The target was a chagasin domain-containing protein (proteinase inhibitor family I42) from Actinomycetes.

Target sequence: MKTATRLTASLALGMALAATTAAVPGDATAAPHPHQIRAARSVTLTNADDGRTVTVARGDTVTVKLTGIRDQGVRWAWSEPAATAPGVLRRSRGGTSPDGGASAVFRAVGRGTSDVTAYRRCVAAPGHVCPRIVIRWRAAVVVK

Starting nanobody, numbered sequentially along the chain: EVQLVESGGGLVQAGGSLRLSCVASGIAVGLLYLAWYRQPPGNERDWVATIAGDRTDYADSVKGRFTVSRDNAKNTLYLQMNSLEPEDTATYYCWDLKRFIWGQGTLVTVSS

Predicted complex (target, then binder):
């Protein structure tokens, strides 16, 4: 049996057709800005990024988060990260933690290159002896 | 992977000398921030000396008696210990200050 392929008399009139025209060009012609400004991005650098070079655009944010270190009854504490060229990277936030961590947030404000540097040193409780060496952390940030 | 292996420990009389070696592998020794530590029997590890680049530094208790150096061709850090005293008796460790990697240690015993 097979017969009754009913029709769509209700055609509903494909009136729906009119709707199809709506699907059209709006998008193609609505290219709103061939030069839409790129959304600001954030880059995070940590202890492992020592010696790294990164490239960002003006308006981007560079966050540096350095974890303090405890070992052998002493603590290794970071200085607050600083930019060497404030005209290229401007620090907007920064500080250190009692556990020896340090962080800072920089905004890329001008074309060029700036380093971000921080230094850790050993801090010992009375009765313990620390090496007096200072360990540098450094990353280079290129702003286009 | 960076590895550190110490050697050269042994028994020596007070006033004597020893040279300890720390052989590095996995990276050139000239790129390392290295330290000597020692652990006397029953005590915690104490810092002895540091070498980083061309800079050296020593704990006050060993200044003038101990010298740290390196030989890049042999990829080795040395600790020359002179005028040894019984209080220098300890297990001596080589340590990477940036990566926190320890060697297994070499025992030095100074008899009176």
């Amino acid at each position: 049996m097979k017969t009754a392929t009913r029709l769509t008399a209700s055609l509903a009139l494909g009136m729906a057709l009119a709707a199809t025209t709506a699907a059209v060009p709006g998008d193609a012609t609505a290219a709103p800005h061939p030069h839409q400004i790129r959304a600001a991005r954030s880059v995070t650098l940590t202890n492992a990024d020592d010696g790294r070079t990164v490239t960002v655009a003006r308006g981007d944010t560079v966050t540096v988060k350095l974890t303090g270190i405890r070992d052998q009854g002493v603590r290794w504490a970071w200085s607050e990260p600083a930019a060497t060229a404030p005209g290229v990277l401007r620090r907007s936030r920064g500080g250190t933690s009692p556990d020896g961590g340090a962080s800072a947030v920089f905004r890329a404000v001008g074309r060029g290159t700036s380093d971000v540097t921080a230094y850790r040193r050993c801090v010992a409780a009375p009765g313990h002896v620390c090496p007096r060496i200072v360990i540098r952390w450094r990353a280079a940030v290129v702003v286009k | 992977e960076v590895q550190l292996v110490e050697s050269g420990g042994g028994l020596v009389q007070a006033g004597g000398s020893l040279r300890l070696s720390c052989v590095a592998s996995g990276i050139a020794v000239g790129l390392l921030y290295l330290a000597w530590y020692r652990q006397p029997p029953g005590n915690e590890r104490d810092w002895v000396a540091t070498i980083a680049g061309d800079r050296t530094d020593y704990a006050d208790s060993v200044k003038g008696r101990f010298t740290v150096s390196r030989d890049n061709a042999k990829n080795t850090l040395y600790l020359q210990m002179n005028s040894l005293e019984p209080e220098d008796t300890a297990t001596y460790y080589c340590w990477d200050l940036k990566r926190f990697i320890w060697g297994q240690g070499t025992l030095v015993t100074v008899s009176s």

All structures and effects on binding described here came from computational prediction of the interface, and none was measured.

## Mutant 1

Y33V+Y58W seemed inconsequential for predicted binding, and the starting design remained the parent sequence. In CDR1, Y33 had rested against target I133 and I135, whereas the shorter valine reached only I135. In CDR2, Y58 had formed a backbone hydrogen bond with target R132, which the tryptophan merely grazed. Binder A52 also left target I133. The contacts did not explain why these losses were tolerated.

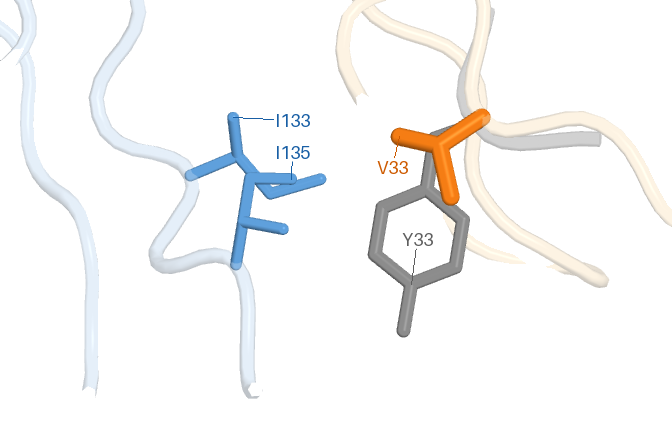
Y33V beside target I133 and I135, with the old side chain in gray, the new one in orange and target residues in blue. Each close-up shows one of several predicted models, with close polar atoms joined by dashes; some don't hold up in repeat predictions, and the text doesn't count them.

## Mutant 2

Predicted binding after K98S+F100Y was worse than that of the parent sequence. In CDR3, K98 had formed a salt bridge with target D50 and touched I135, while F100 lay against target I69 and R120. The mutant could not be placed reliably. Serine cannot form the salt bridge, a possible cost, but the two edits were not separated.

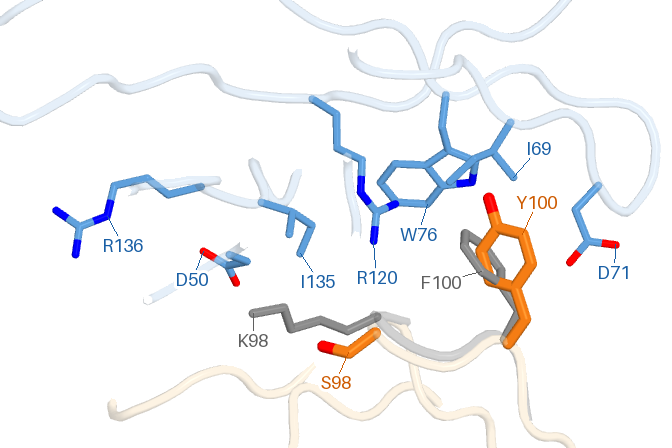
F100Y and K98S laid onto the parent's pose, near target D50, I69, R120 and I135.

## Mutant 3

Once W95V+L97E+F100E was introduced, the nanobody became a weaker binder in the prediction, with no dependable binding position. Binder W95 and L97 had both contacted target W76, the L97 backbone had bonded to target R120, and F100 had covered target I69 and R120. Shrinking one CDR3 side chain and charging two others probably suited this largely hydrophobic patch poorly.

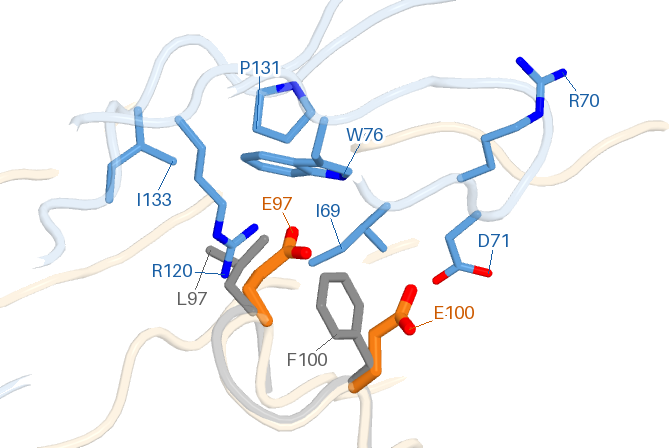
F100E and L97E superimposed on the parent's pose, near target I69, W76 and R120.

## Mutant 4

Against the parent sequence, the Y33H+L97F+K98R mutant was predicted to bind more weakly. The original residues had engaged target I133 and I135 (Y33), W76 and R120 (L97), and D50 and I135 (K98). Histidine is more polar than tyrosine, and the other replacements add bulk, but the placement was too uncertain to show which change mattered.

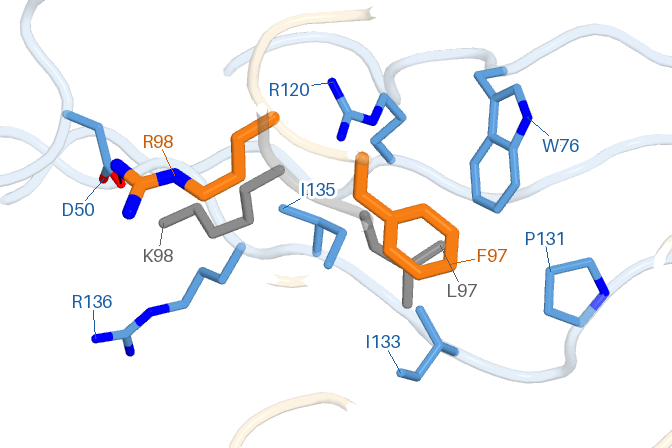
L97F and K98R with target D50, W76, R120 and I135.

## Mutant 5

A59R+L97P appeared favorable to predicted binding, and this mutant became the parent sequence. In CDR2, A59 had made no lasting contact, while arginine just reached target V129. P97 kept the backbone hydrogen bond to target R120 and exchanged leucine's contact with W76 for one with I135. Hydrogen bonds also appeared from binder Y33 to the target V134 backbone and from the binder K98 backbone to target R120. Proline's rigidity may have helped seat CDR3, although neither edit was tested alone.

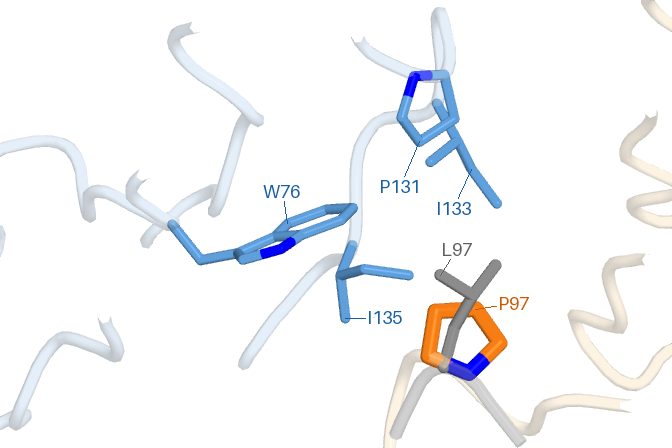
L97P among target W76, P131, I133 and I135.

## Mutant 6

Modelled binding after Y33F+D57E+F100Y was better than that of the parent sequence, and all three edits were carried forward. F33 retained target I135 but lost I133 and the V134 hydrogen bond. In CDR2, D57 had formed a salt bridge with target R132; the longer glutamate lay along P131 and R132 and bonded to the backbone of R132 and I133. Y100 kept target I69 and R120, gave up W76, and added hydrogen bonds to N47, R120 and the T67 backbone.

The nanobody also shifted, bringing framework Y37 against target V74 and W76. The new hydrogen bonds plausibly contributed, but the gain could not be assigned to one edit.

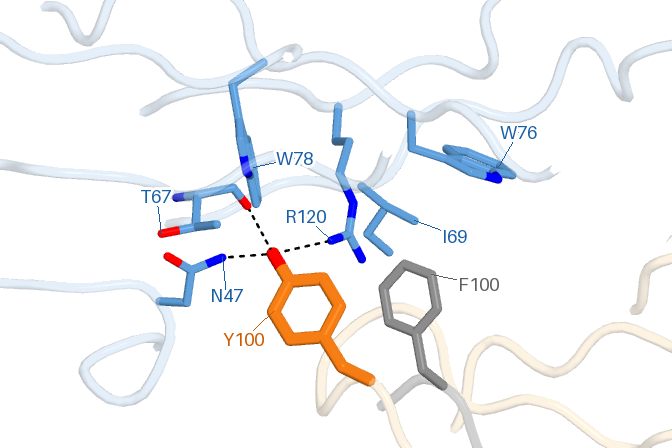
F100Y with target N47, T67, I69 and R120.

## Mutant 7

With T50G+A52L introduced, the nanobody became a much weaker binder in the model, and its position was unresolved. Both original CDR2 residues had touched target I133. Glycine removes one supporting side chain and leucine may crowd the other site, so either could have disturbed the fit.

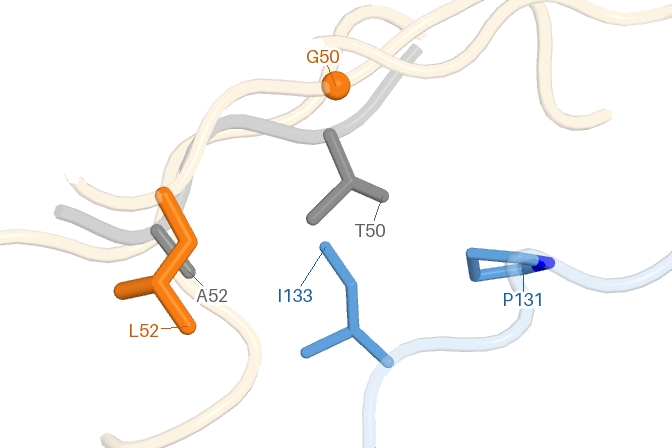
A52L and T50G next to target P131 and I133.

## Mutant 8

Compared with the parent sequence, the A52E+R59A mutant was expected to bind far more weakly, and it had no reliable placement. Binder A52 had contacted target I133, and R59 had by now settled against target V129. The edits put a charge beside a hydrophobic residue and removed the long side chain that reached V129, leaving two possible causes.

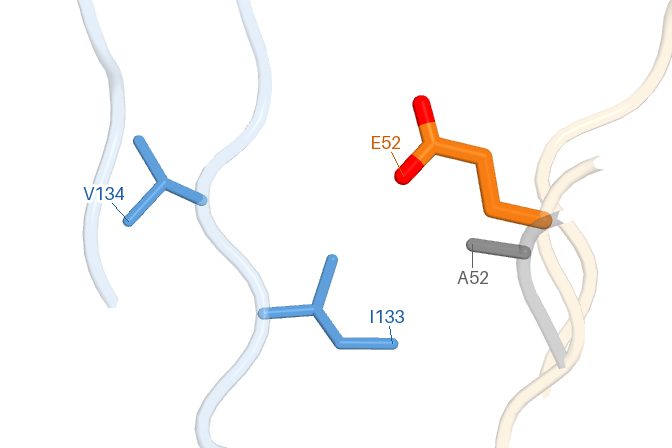
A52E near target I133 and V134.

## Mutant 9

A52E+P97Y seemed favorable to computed binding and was adopted into the parent sequence. E52 touched target I133, as alanine had. Y97, like proline, contacted target I135 and bonded through its backbone to R120. Framework D46 gained contacts with target H128 and V129, and binder Y100 with target T67, although binder E44 and E57 each lost a hydrogen bond. Because mutant 8 shared A52E and the same parent, its decline more likely reflected R59A, unless Y97 compensated here.

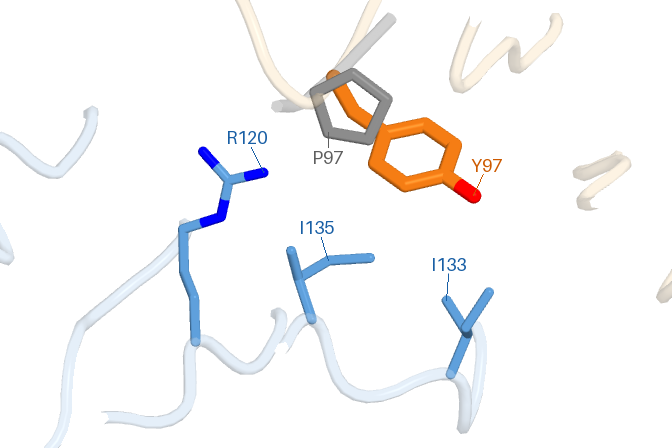
P97Y with target R120, I133 and I135.

## Mutant 10

Predicted binding after E57D+K98R was worse than that of the parent sequence. D57 preserved the salt bridge with target R132 but lost glutamate's backbone hydrogen bond and its close fit along P131 and R132. R98 kept the salt bridge with target D50 and added I135. Binder E44, R45 and E52 lost contacts too. The shorter reach of aspartate was the likelier cause, suggesting that charge alone was insufficient at position 57.

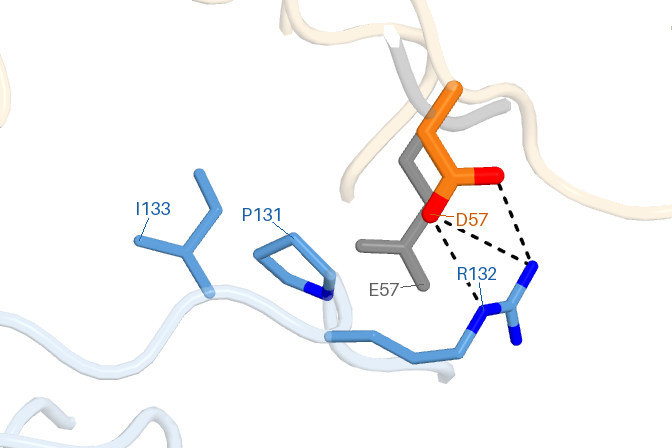
E57D beside target P131, R132 and I133.

## Mutant 11

Once R59W+Y100N was introduced, the nanobody was predicted to be neither a tighter nor a weaker binder, and the edits were not kept. W59 contacted target V129 just as arginine had, suggesting that reach mattered more than charge there. N100 retained only target I69, giving up tyrosine's contacts with T67, G68 and R120. Framework R45 gained target V74, while contacts with H128 were lost. Tyrosine's hydrogen bonds thus appeared dispensable in this combination.

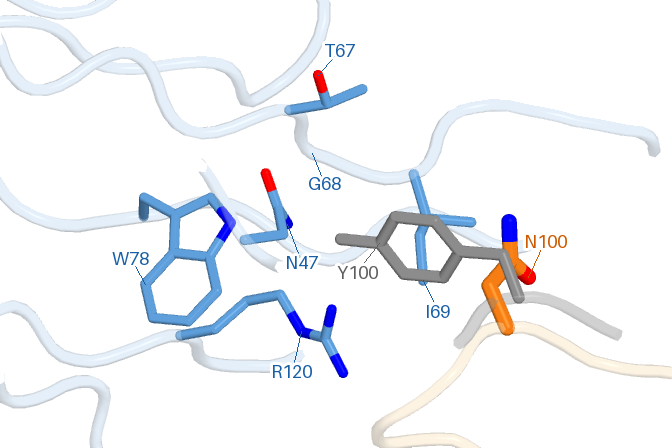
Y100N with target T67, G68, I69 and R120.

## Mutant 12

The T50N+R55Y mutant and the parent sequence bound about equally in the prediction, so the parent was retained. In CDR2, T50 had touched target I133, whereas asparagine touched P131. Y55 reached I133, where arginine had made no stable contact. One residue may simply have taken over the covering of I133 from the other.

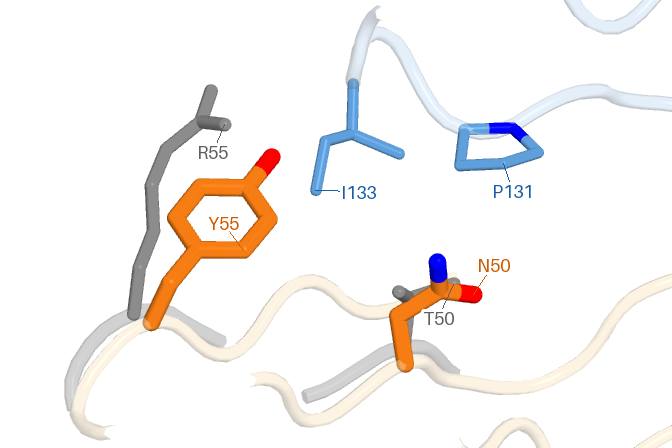
T50N and R55Y near target P131 and I133.

## Mutant 13

F33P+R55K appeared favorable to predicted binding, and both edits entered the parent sequence. F33 had only brushed target I135, whereas the compact proline sat against it. Neither arginine nor lysine at position 55 contacted the target consistently. Framework E44 gained a hydrogen bond to target H128 and framework R45 met target V74, while binder Y100 left target I69. A closer CDR1 fit was a plausible, though unisolated, explanation.

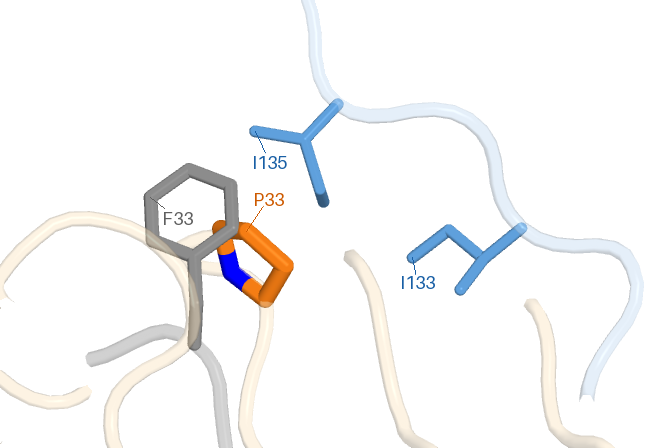
F33P beside target I133 and I135.

## Mutant 14

Computed binding after G53R+E57D was far worse than that of the parent sequence. Position 53 in CDR2 stayed out of steady contact with either residue. D57 again kept only the salt bridge with target R132, which now lay close to the like-charged binder K63. Framework contacts with target V74, W76 and H128 were lost. The result echoed mutant 10, although replacing a flexible glycine may also have strained CDR2.

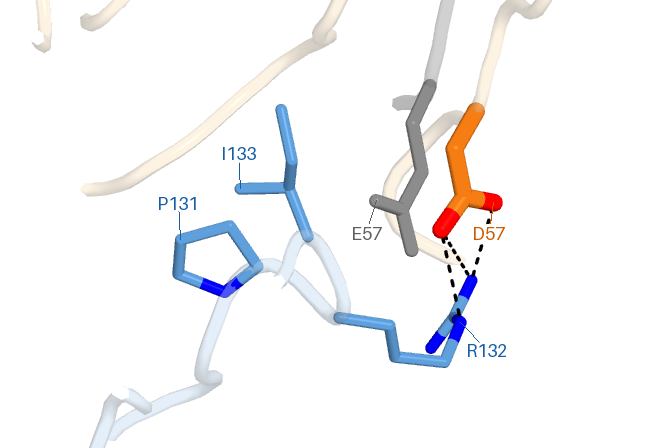
E57D with target P131, R132 and I133.

## Mutant 15

After E57Q+R59W was introduced, the nanobody became a much weaker predicted binder, without a well-defined position. E57 had held target P131 and R132, and R59 had touched target V129. Since R59W had been tolerated in mutant 11, albeit in another background, suspicion fell on glutamine, which has glutamate's length but lacks its charge.

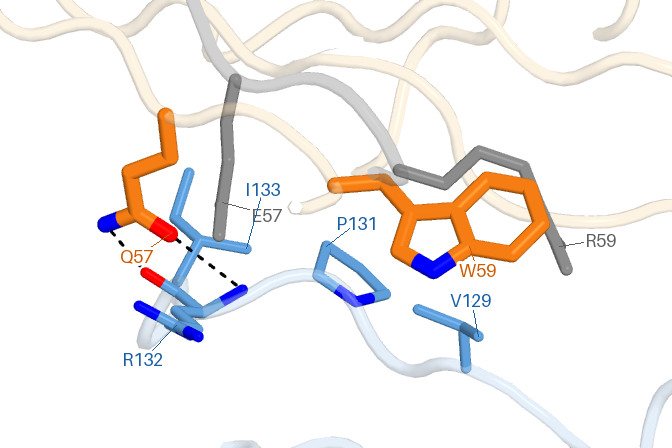
E57Q and R59W near target V129, P131 and R132.

## Mutant 16

Set against the parent sequence, the E52A+Y97F mutant was expected to bind about the same and was not carried forward. A52 made only marginal contact with target I133, less than glutamate had. F97 reproduced tyrosine's contacts with target W76, I133 and I135 and its backbone bond to R120. The ring, rather than the hydroxyl, therefore seemed to do the work at position 97.

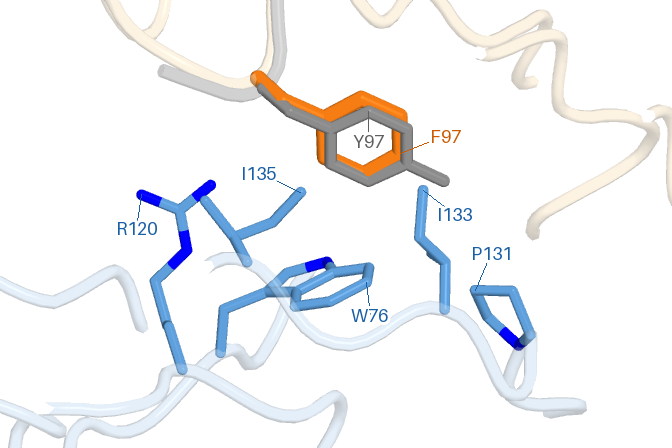
Y97F among target W76, R120, I133 and I135.

## Mutant 17

K98R+Y100M seemed favorable to modelled binding, and the mutant became the parent sequence. K98 had formed a salt bridge with target D50 and touched I135, whereas arginine only skimmed D50, R120 and I135. M100 lost tyrosine's hydrogen bonds to target T67, W78 and R120, but kept touching G68 and R120 and regained I69. Flexible, nonpolar methionine may have fitted this patch better, although the contacts did not clearly account for the gain.

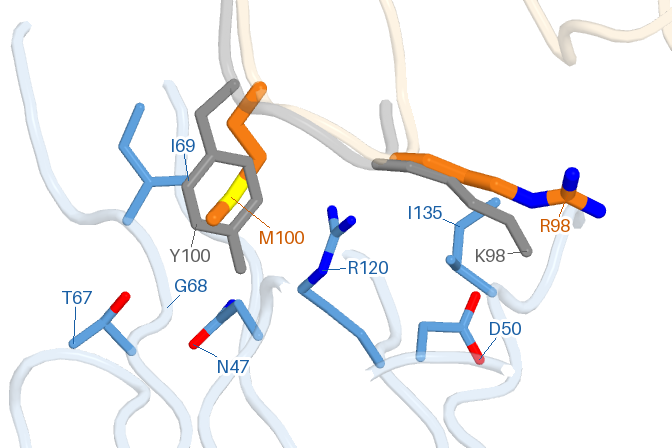
Y100M and K98R with target D50, G68, I69 and R120.

## Mutant 18

Predicted binding after E52V+E57S was far worse than that of the parent sequence, and the mutant could not be positioned with confidence. E52 had touched target I133, while E57 had lain along target P131 and R132 and bonded to the R132 backbone. Serine lacks both glutamate's reach and its charge, and branched valine may also have fitted poorly.

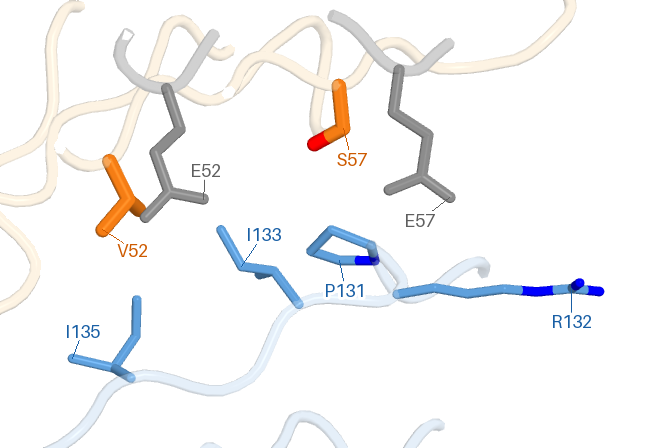
E57S and E52V near target P131, R132 and I133.

## Best design and preferences of the target

Mutant 17 was the best design overall, carrying Y33P+A52E+R55K+D57E+A59R+L97Y+K98R+F100M. Its interface was modelled with confidence, and it was predicted to bind far better than the starting nanobody.

Final sequence: EVQLVESGGGLVQAGGSLRLSCVASGIAVGLLPLAWYRQPPGNERDWVATIEGDKTEYRDSVKGRFTVSRDNAKNTLYLQMNSLEPEDTATYYCWDYRRMIWGQGTLVTVSS

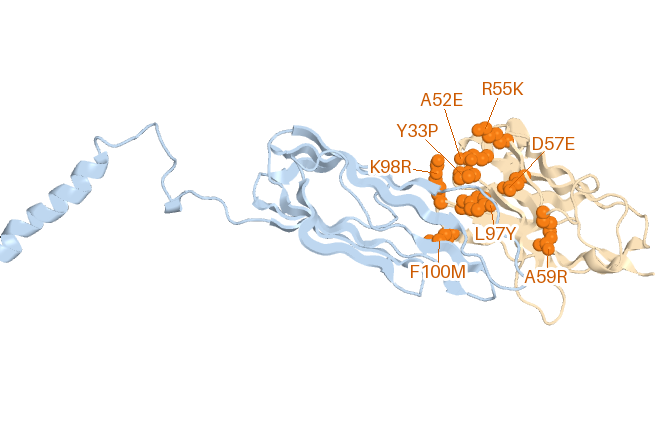
The whole final complex, with the target in pale blue, the binder in pale orange and side chains that differ from the start as orange spheres.

The predictions favored covering the target's hydrophobic surface with an aromatic ring at binder position 97 (against W76, I133 and I135), proline at 33 (against I135), and methionine at 100 with W95 (against I69). Along target residues 129 to 133, they favored glutamate at binder position 57, a long side chain at 59, and alanine or glutamate at 52. Position 98 stayed basic in every improved design. The unedited framework carried much of the remaining interface: W47 lay on target V129 to P131, while Y37, Q39, E44, R45 and W102 together engaged target Q72 to V74, W76 and H128.

The predictions most consistently disfavored replacing binder E57, as every mutant that shortened or neutralized it fared worse. Also disfavored were combinations that placed acidic residues at 97 and 100, serine at 98, leucine or valine at 52, glycine at 50 or arginine at 53, or that returned 59 to alanine. Because every mutant combined edits, these preferences for individual positions remained inferences.